Interviewer: This site on the UPF0301 protein KDA60_08040, from Planctomycetales, mixes leucines, isoleucines and tryptophans with charged side chains. How does a 68-residue minibinder cover the greasy parts without stranding polar groups away from water?

The target sequence is: MESLRGQLLIAAPQLADPNFRQAVVLRVEHNEDGALGLTLNRPLTTPLHELWQDIGGGSCPSEQPVFSGGPVEGPILCLHRQADVAESEVLPGVFFSGERQHLLDVVRDNRQPFNIYVGYAGWGAGQLEGELKLGGWLTVPATDDTIFRDDSTDLWDDVLRHKGRAILRDTLGIRDFPDEPEWN

The starting binder is: MSKEELLESALKKLKKLQEKKGSDFLEEVIKKIDEVLDAIEESKDEEYKENIMNKLFFLINYFIYIMQ

Folding the sequences together gives this model.
């Protein structure tokens, strides 16, 4: 099931679970034992430098927000571009790390984009597959732009609109779209 | 509920929303959805049918979302 790593899970419009309503989740790992994901579009009000001080990481030059990665509490996790401290590669040039020393090294280096996540989304064996079959999630390939994005506010709407336009074009043969914002 | 039943329920909801809105574009979308559903009913490729139904189910719920 290697083809599912590096895919985005897009919460379907009707999904009402407060943990995932309008969420865009990157699948970091997906195998027969389950799946692990990071929500890309739920920034916290906590800036990174405050979190870093709280965990004993020292001073941090970044003013970027930290993100809520999902409802499973506890770990601090990172998506980043530094191969030498990568624990896994989620898609070409995008790496995942969770070990404290790796996180410290990524943030201290600060030469390439990274995002810090508190918590994650977890699925047990077969659970995500079941949710996919019921239409709770859509999948699309992730890109750098969806992950290392300055503002995630519109991410869900943008991905839905892009997917909706693709279906209109490729499945229904409709190519002329009106300019009304609500349908986009 | 089966996927088919969920899709049919969502499509009914979308058709009711179209009756109130009166959008020419949405009317065309609904017509095409119905045409595609009719076309795949005869297909023996169950994986293809399920793939198309998933896309239509998403699209129907997407339009319900943006129309409310």

Designer: Its second and third helices do most of the covering, with a small contact from the first. All structures and binding outcomes here are computed, not measured. Each mutant is compared with the parent sequence, meaning the best binder so far.

Interviewer: What is the predicted consequence of E28D/L56I/F58Y?

Designer: Probably weaker engagement. In the binder's third helix, Phe58 lies against the target's Pro13, Leu138, Leu160, Lys163 and Ile167. Tyrosine keeps those contacts and adds a hydrogen bond to the Leu160 backbone, though burying a hydroxyl may cost more than that bond repays. In the second helix, the shorter Asp28 nearly loses the target's Ile174, while position 56 stays marginal. No single edit can be blamed.

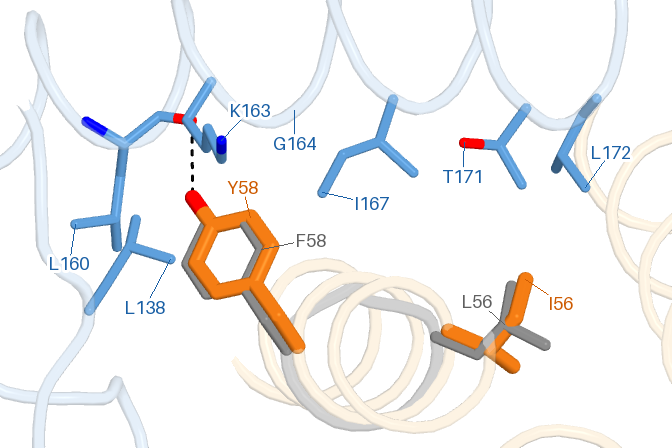
F58Y and L56I near the target's Leu138, Leu160, Ile167 and Leu172, with old side chains gray, new ones orange and target residues blue. In every panel, a dashed line is a polar contact in that particular model; the text counts only contacts that most of the models share.

Interviewer: Is binding gained or reduced with I52Y?

Designer: Neither, by the prediction. Both side chains rest on the target's Thr171 from the third helix, and the larger ring finds no additional partner.

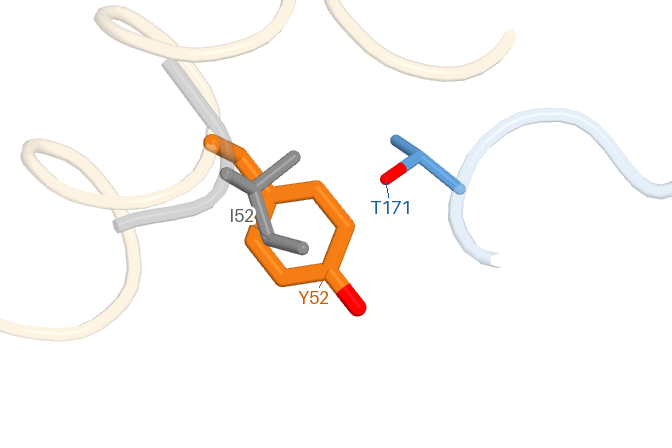
I52Y beside the target's Thr171.

Interviewer: Is it true that S23N would leave binding unaffected?

Designer: Yes, essentially unaffected in the model. The binder's loop residue Ser23 has no steady contact, whereas asparagine hydrogen-bonds to the backbone of the target's Trp183. Such a bond may merely replace one with water.

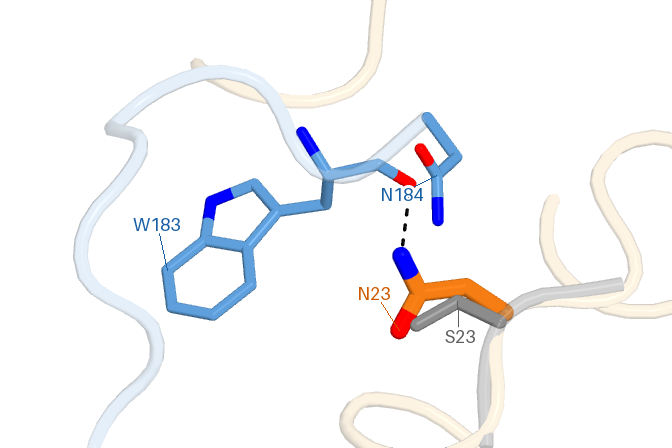
S23N near the target's Trp183 and Asn184.

Interviewer: Up, down or flat: how does E27K/D34E/E42N affect binding?

Designer: The prediction is flat. These second-helix positions make no lasting contact with the target before or after, which probably explains why their charges matter little. The binder's Met67 picks up the target's Trp183, without evident benefit.

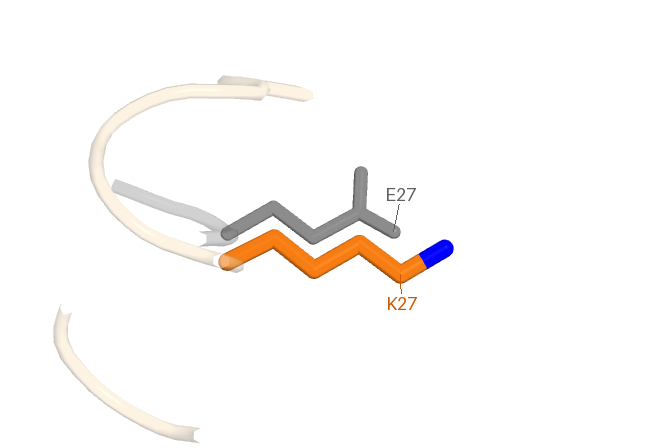
E27K, with no target residue close enough to be drawn.

Interviewer: True or false: E28Q would boost affinity.

Designer: False; predicted affinity stays level. Glutamine leans on the target's Ile174 as glutamate does, suggesting that this contact does not need the charge. Elsewhere, the binder's Tyr65 gains a hydrogen bond to the target's Asp157.

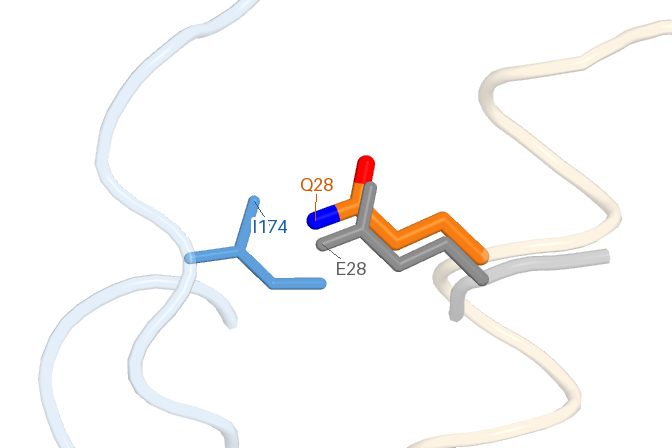
E28Q beside the target's Ile174.

Interviewer: V36L: keep or toss, binding-wise?

Designer: Either, as computed binding hardly moves, so the parent sequence stays. From the second helix, leucine only grazes the target's Thr171 and Leu172, just as valine does. The binder's Ile33 and Ile52 lose their packing on that same pair while Met67 gains the target's Trp183, so the extra bulk seems only to shuffle contacts.

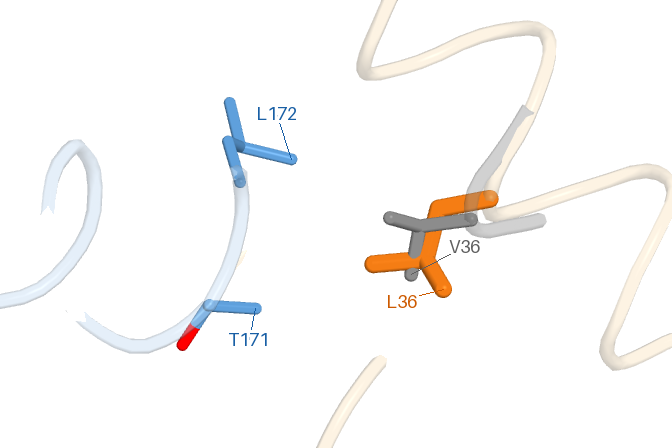
V36L near the target's Thr171 and Leu172.

Interviewer: What should E28M/F58Q/Y65V do to target engagement?

Designer: Probably weaken it greatly. The model cannot place this mutant with confidence, so there are no new contacts to read. In the parent sequence, Glu28 meets the target's Ile174, Phe58 occupies a largely nonpolar patch, and Tyr65 covers the target's Pro13 and Trp156. Trading those rings for a polar amide and a small valine plausibly removes important packing, but the three edits cannot be separated.

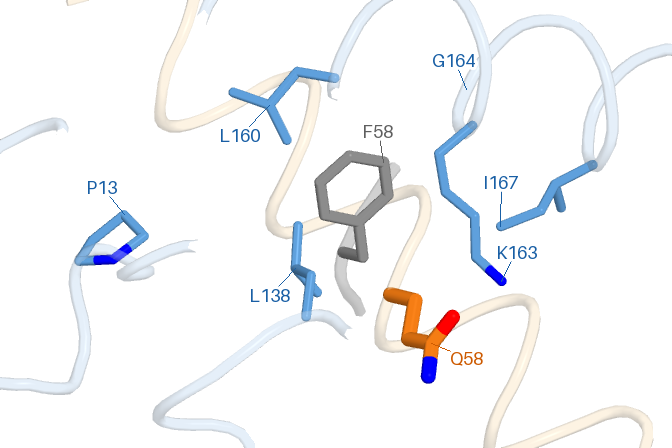
F58Q with the target's Pro13, Leu138, Leu160 and Ile167.

Interviewer: Does K32M/F58L/N61Q gain or lose binding?

Designer: It loses, in the prediction. Leu58 retains the target's Leu138 and Leu160 but gives up Pro13, Lys163 and Ile167, and the binder's Phe63 slips off the target's Leu168. Met32, in the second helix, keeps lysine's contacts with the target's Leu172 and Ile174, while Gln61, in the third, adds the target's Pro13 to Gln14. Small gains elsewhere do not compensate. My inference is that position 58 needs more than greasiness, perhaps the breadth of a ring, though that edit is not isolated.

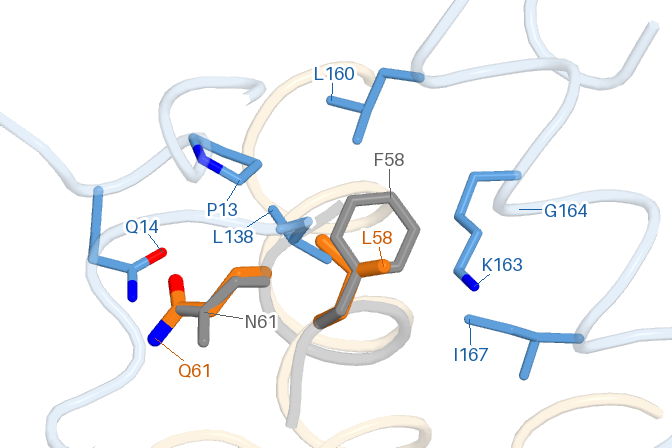
F58L and N61Q with the target's Pro13, Gln14, Leu138, Leu160 and Ile167.

Interviewer: Would F25M/E28F/K32W leave binding unaffected?

Designer: No, predicted binding drops steeply, and no reliable pose emerges. All three original side chains lie along the second helix and touch the target's Ile174, with Phe25 also reaching its Pro178 and Trp183. Removing that ring and adding two bulky ones nearby may spoil the fit against the target's loop, but without a pose that is conjecture.

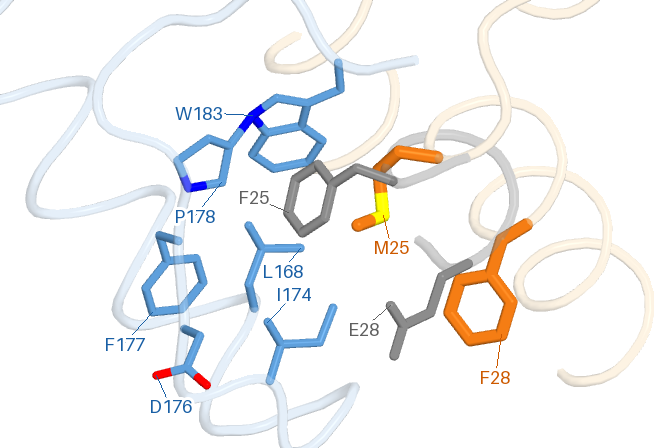
F25M and E28F with the target's Ile174, Phe177, Pro178 and Trp183.

Interviewer: Up, down or flat for K32T/F57L/Y62H?

Designer: Down, as modelled. Thr32 keeps the target's Leu172 but loses Ile174, probably for lack of lysine's long carbon stem. In the third helix, Leu57 gives up phenylalanine's contact with the target's Gly135, and His62 keeps the target's Leu160 but exchanges Gly164 for Arg161. Any of these losses could matter. The binder's Phe25 gains the target's Phe177 and its Asn61 hydrogen-bonds to the target's Gln14, without rescuing the mutant.

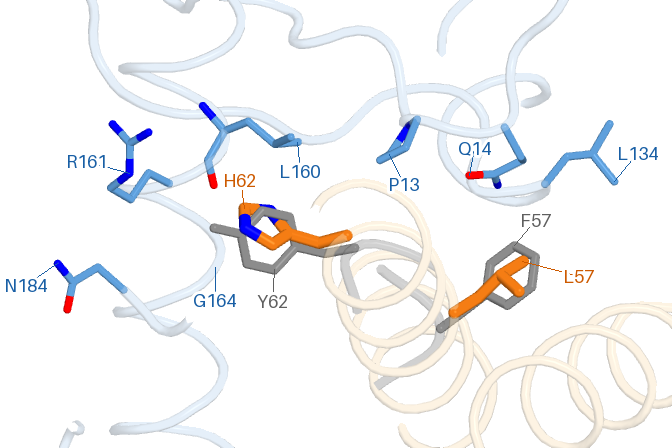
Y62H and F57L with the target's Gln14, Leu160, Arg161 and Gly164.

Interviewer: True or false: E19K would raise affinity.

Designer: False; expected affinity is about the same. Neither side chain at this first-helix position has a steady target partner, so reversing the charge presumably goes unnoticed. The binder's Tyr62 gains contact with the target's Trp183, to no clear effect.

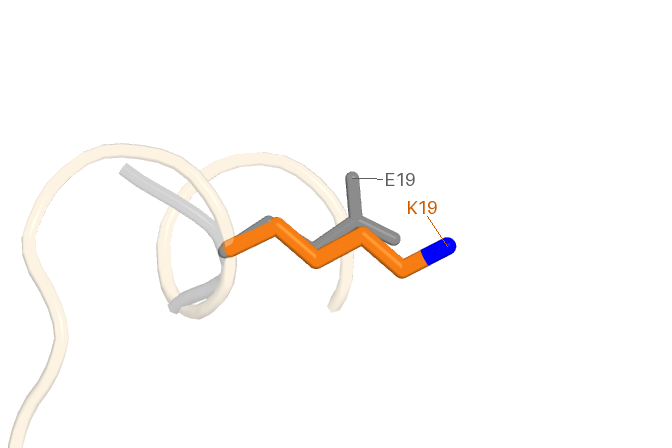
E19K, with no target residue near enough to appear.

Interviewer: Keep or toss E47D/I52K/L56I?

Designer: Either; predicted binding is unaffected, and the parent sequence stands. Along the third helix, position 47 remains out of contact, Lys52 loosens isoleucine's hold on the target's Thr171, and position 56 still just brushes the target's Thr171 and Leu172. Together with I52Y, this suggests that position 52 is a tolerant edge.

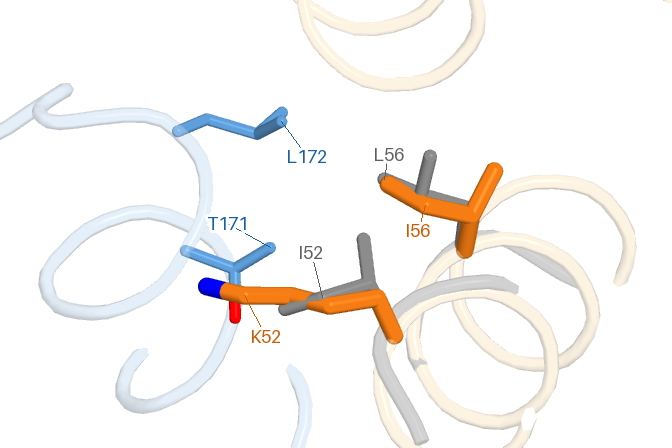
L56I and I52K near the target's Thr171 and Leu172.

Interviewer: What consequence do you predict for L6K/Y62M/I66L?

Designer: Probably stronger engagement, and this mutant becomes the parent sequence. Position 6, in the first helix, has no steady target contact either way. Met62 holds the target's Leu160 and Gly164 as tyrosine does. Near the end of the third helix, Leu66 swaps isoleucine's packing on the target's Trp183 for light touches on Arg161, Glu182 and Trp183.

Elsewhere, the binder's Phe25 gains the target's Phe177, its Phe57 and Asn61 engage the target's Gln14, and its Tyr65 leaves the target's Pro13. Flexible, nonpolar methionine may settle against the target helix better than tyrosine or histidine. But the contacts do not clearly explain the gain, since some also appear in the weaker K32T/F57L/Y62H, and the three edits share the credit.

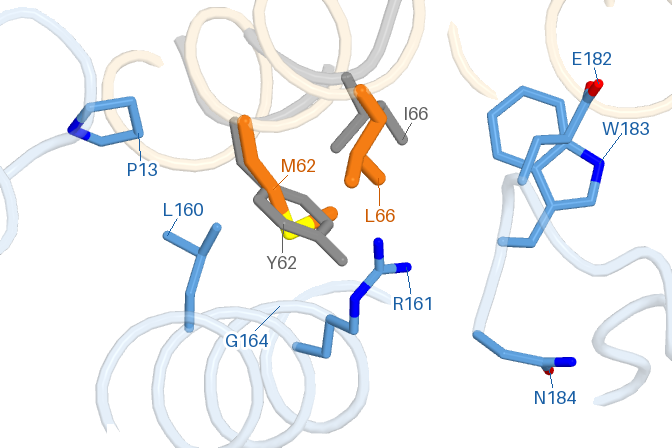
Y62M and I66L with the target's Leu160, Arg161, Gly164, Glu182 and Trp183.

Interviewer: On this parent sequence, is binding gained or reduced with S23N?

Designer: Neither; the prediction is again level, so serine stays. Ser23 now skims the target's Trp183, and asparagine skims Glu182 as well. The binder's Asn54 also gains a hydrogen bond to the backbone of the target's Lys133, with no apparent payoff.

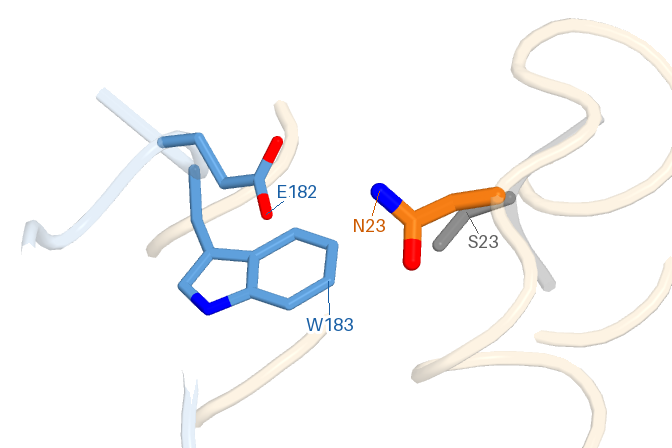
S23N near the target's Glu182 and Trp183.

Interviewer: Is it true that K55H would leave binding unaffected?

Designer: No, predicted binding rises, and the edit is carried forward. From the third helix, Lys55 lies against the target's Ile167, whereas histidine covers both Ile167 and Leu138. A compact, mostly neutral ring plausibly suits that nonpolar surface, and it removes a positive charge near the target's Lys163. The binder's Asn54 also settles on the target's Gly135 and hydrogen-bonds to its Lys133 backbone, although that bond brings no gain with S23N.

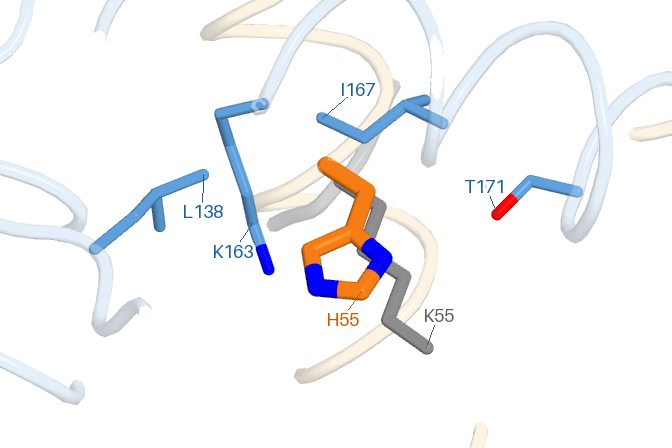
K55H with the target's Leu138, Lys163, Ile167 and Thr171.

Interviewer: Which design comes out best overall?

Designer: The one carrying L6K/K55H/Y62M/I66L. It is predicted to bind far better than the start, with a confidently modelled interface.

Its sequence is: MSKEEKLESALKKLKKLQEKKGSDFLEEVIKKIDEVLDAIEESKDEEYKENIMNHLFFLINMFIYLMQ

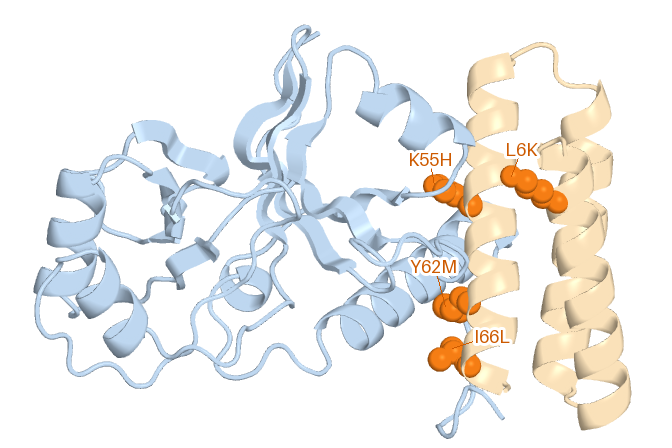
The final complex, with the target pale blue, the binder pale orange and side chains that differ from the start as orange spheres.

Interviewer: So what does this target want from a binder?

Designer: The predictions favor a nonpolar face on the third helix. Phe58 spans the target's Pro13, Leu138, Leu160 and Ile167, while Leu59 and Phe63 cover its Leu168. Histidine at 55 is the one isolated improvement. Methionine at 62 and leucine at 66, both reaching the target's Trp183, are favored as a set with Lys6.

On the second helix, the predictions favor keeping Phe25 and long side chains at 28 and 32 against the target's Ile174. Polar groups suit the rim, where the binder's Lys3 and Asn54 hydrogen-bond to the target's Lys133 backbone, Asn61 to its Gln14, and Tyr65 to its Asp157.

Avoid smaller or more polar residues at 58, shortening 28 or 32, and replacing Phe25 while crowding those two with rings, bearing in mind that each warning comes from combined edits. Expect little predicted gain from changing charges away from the interface or adding a lone hydrogen bond at its edge.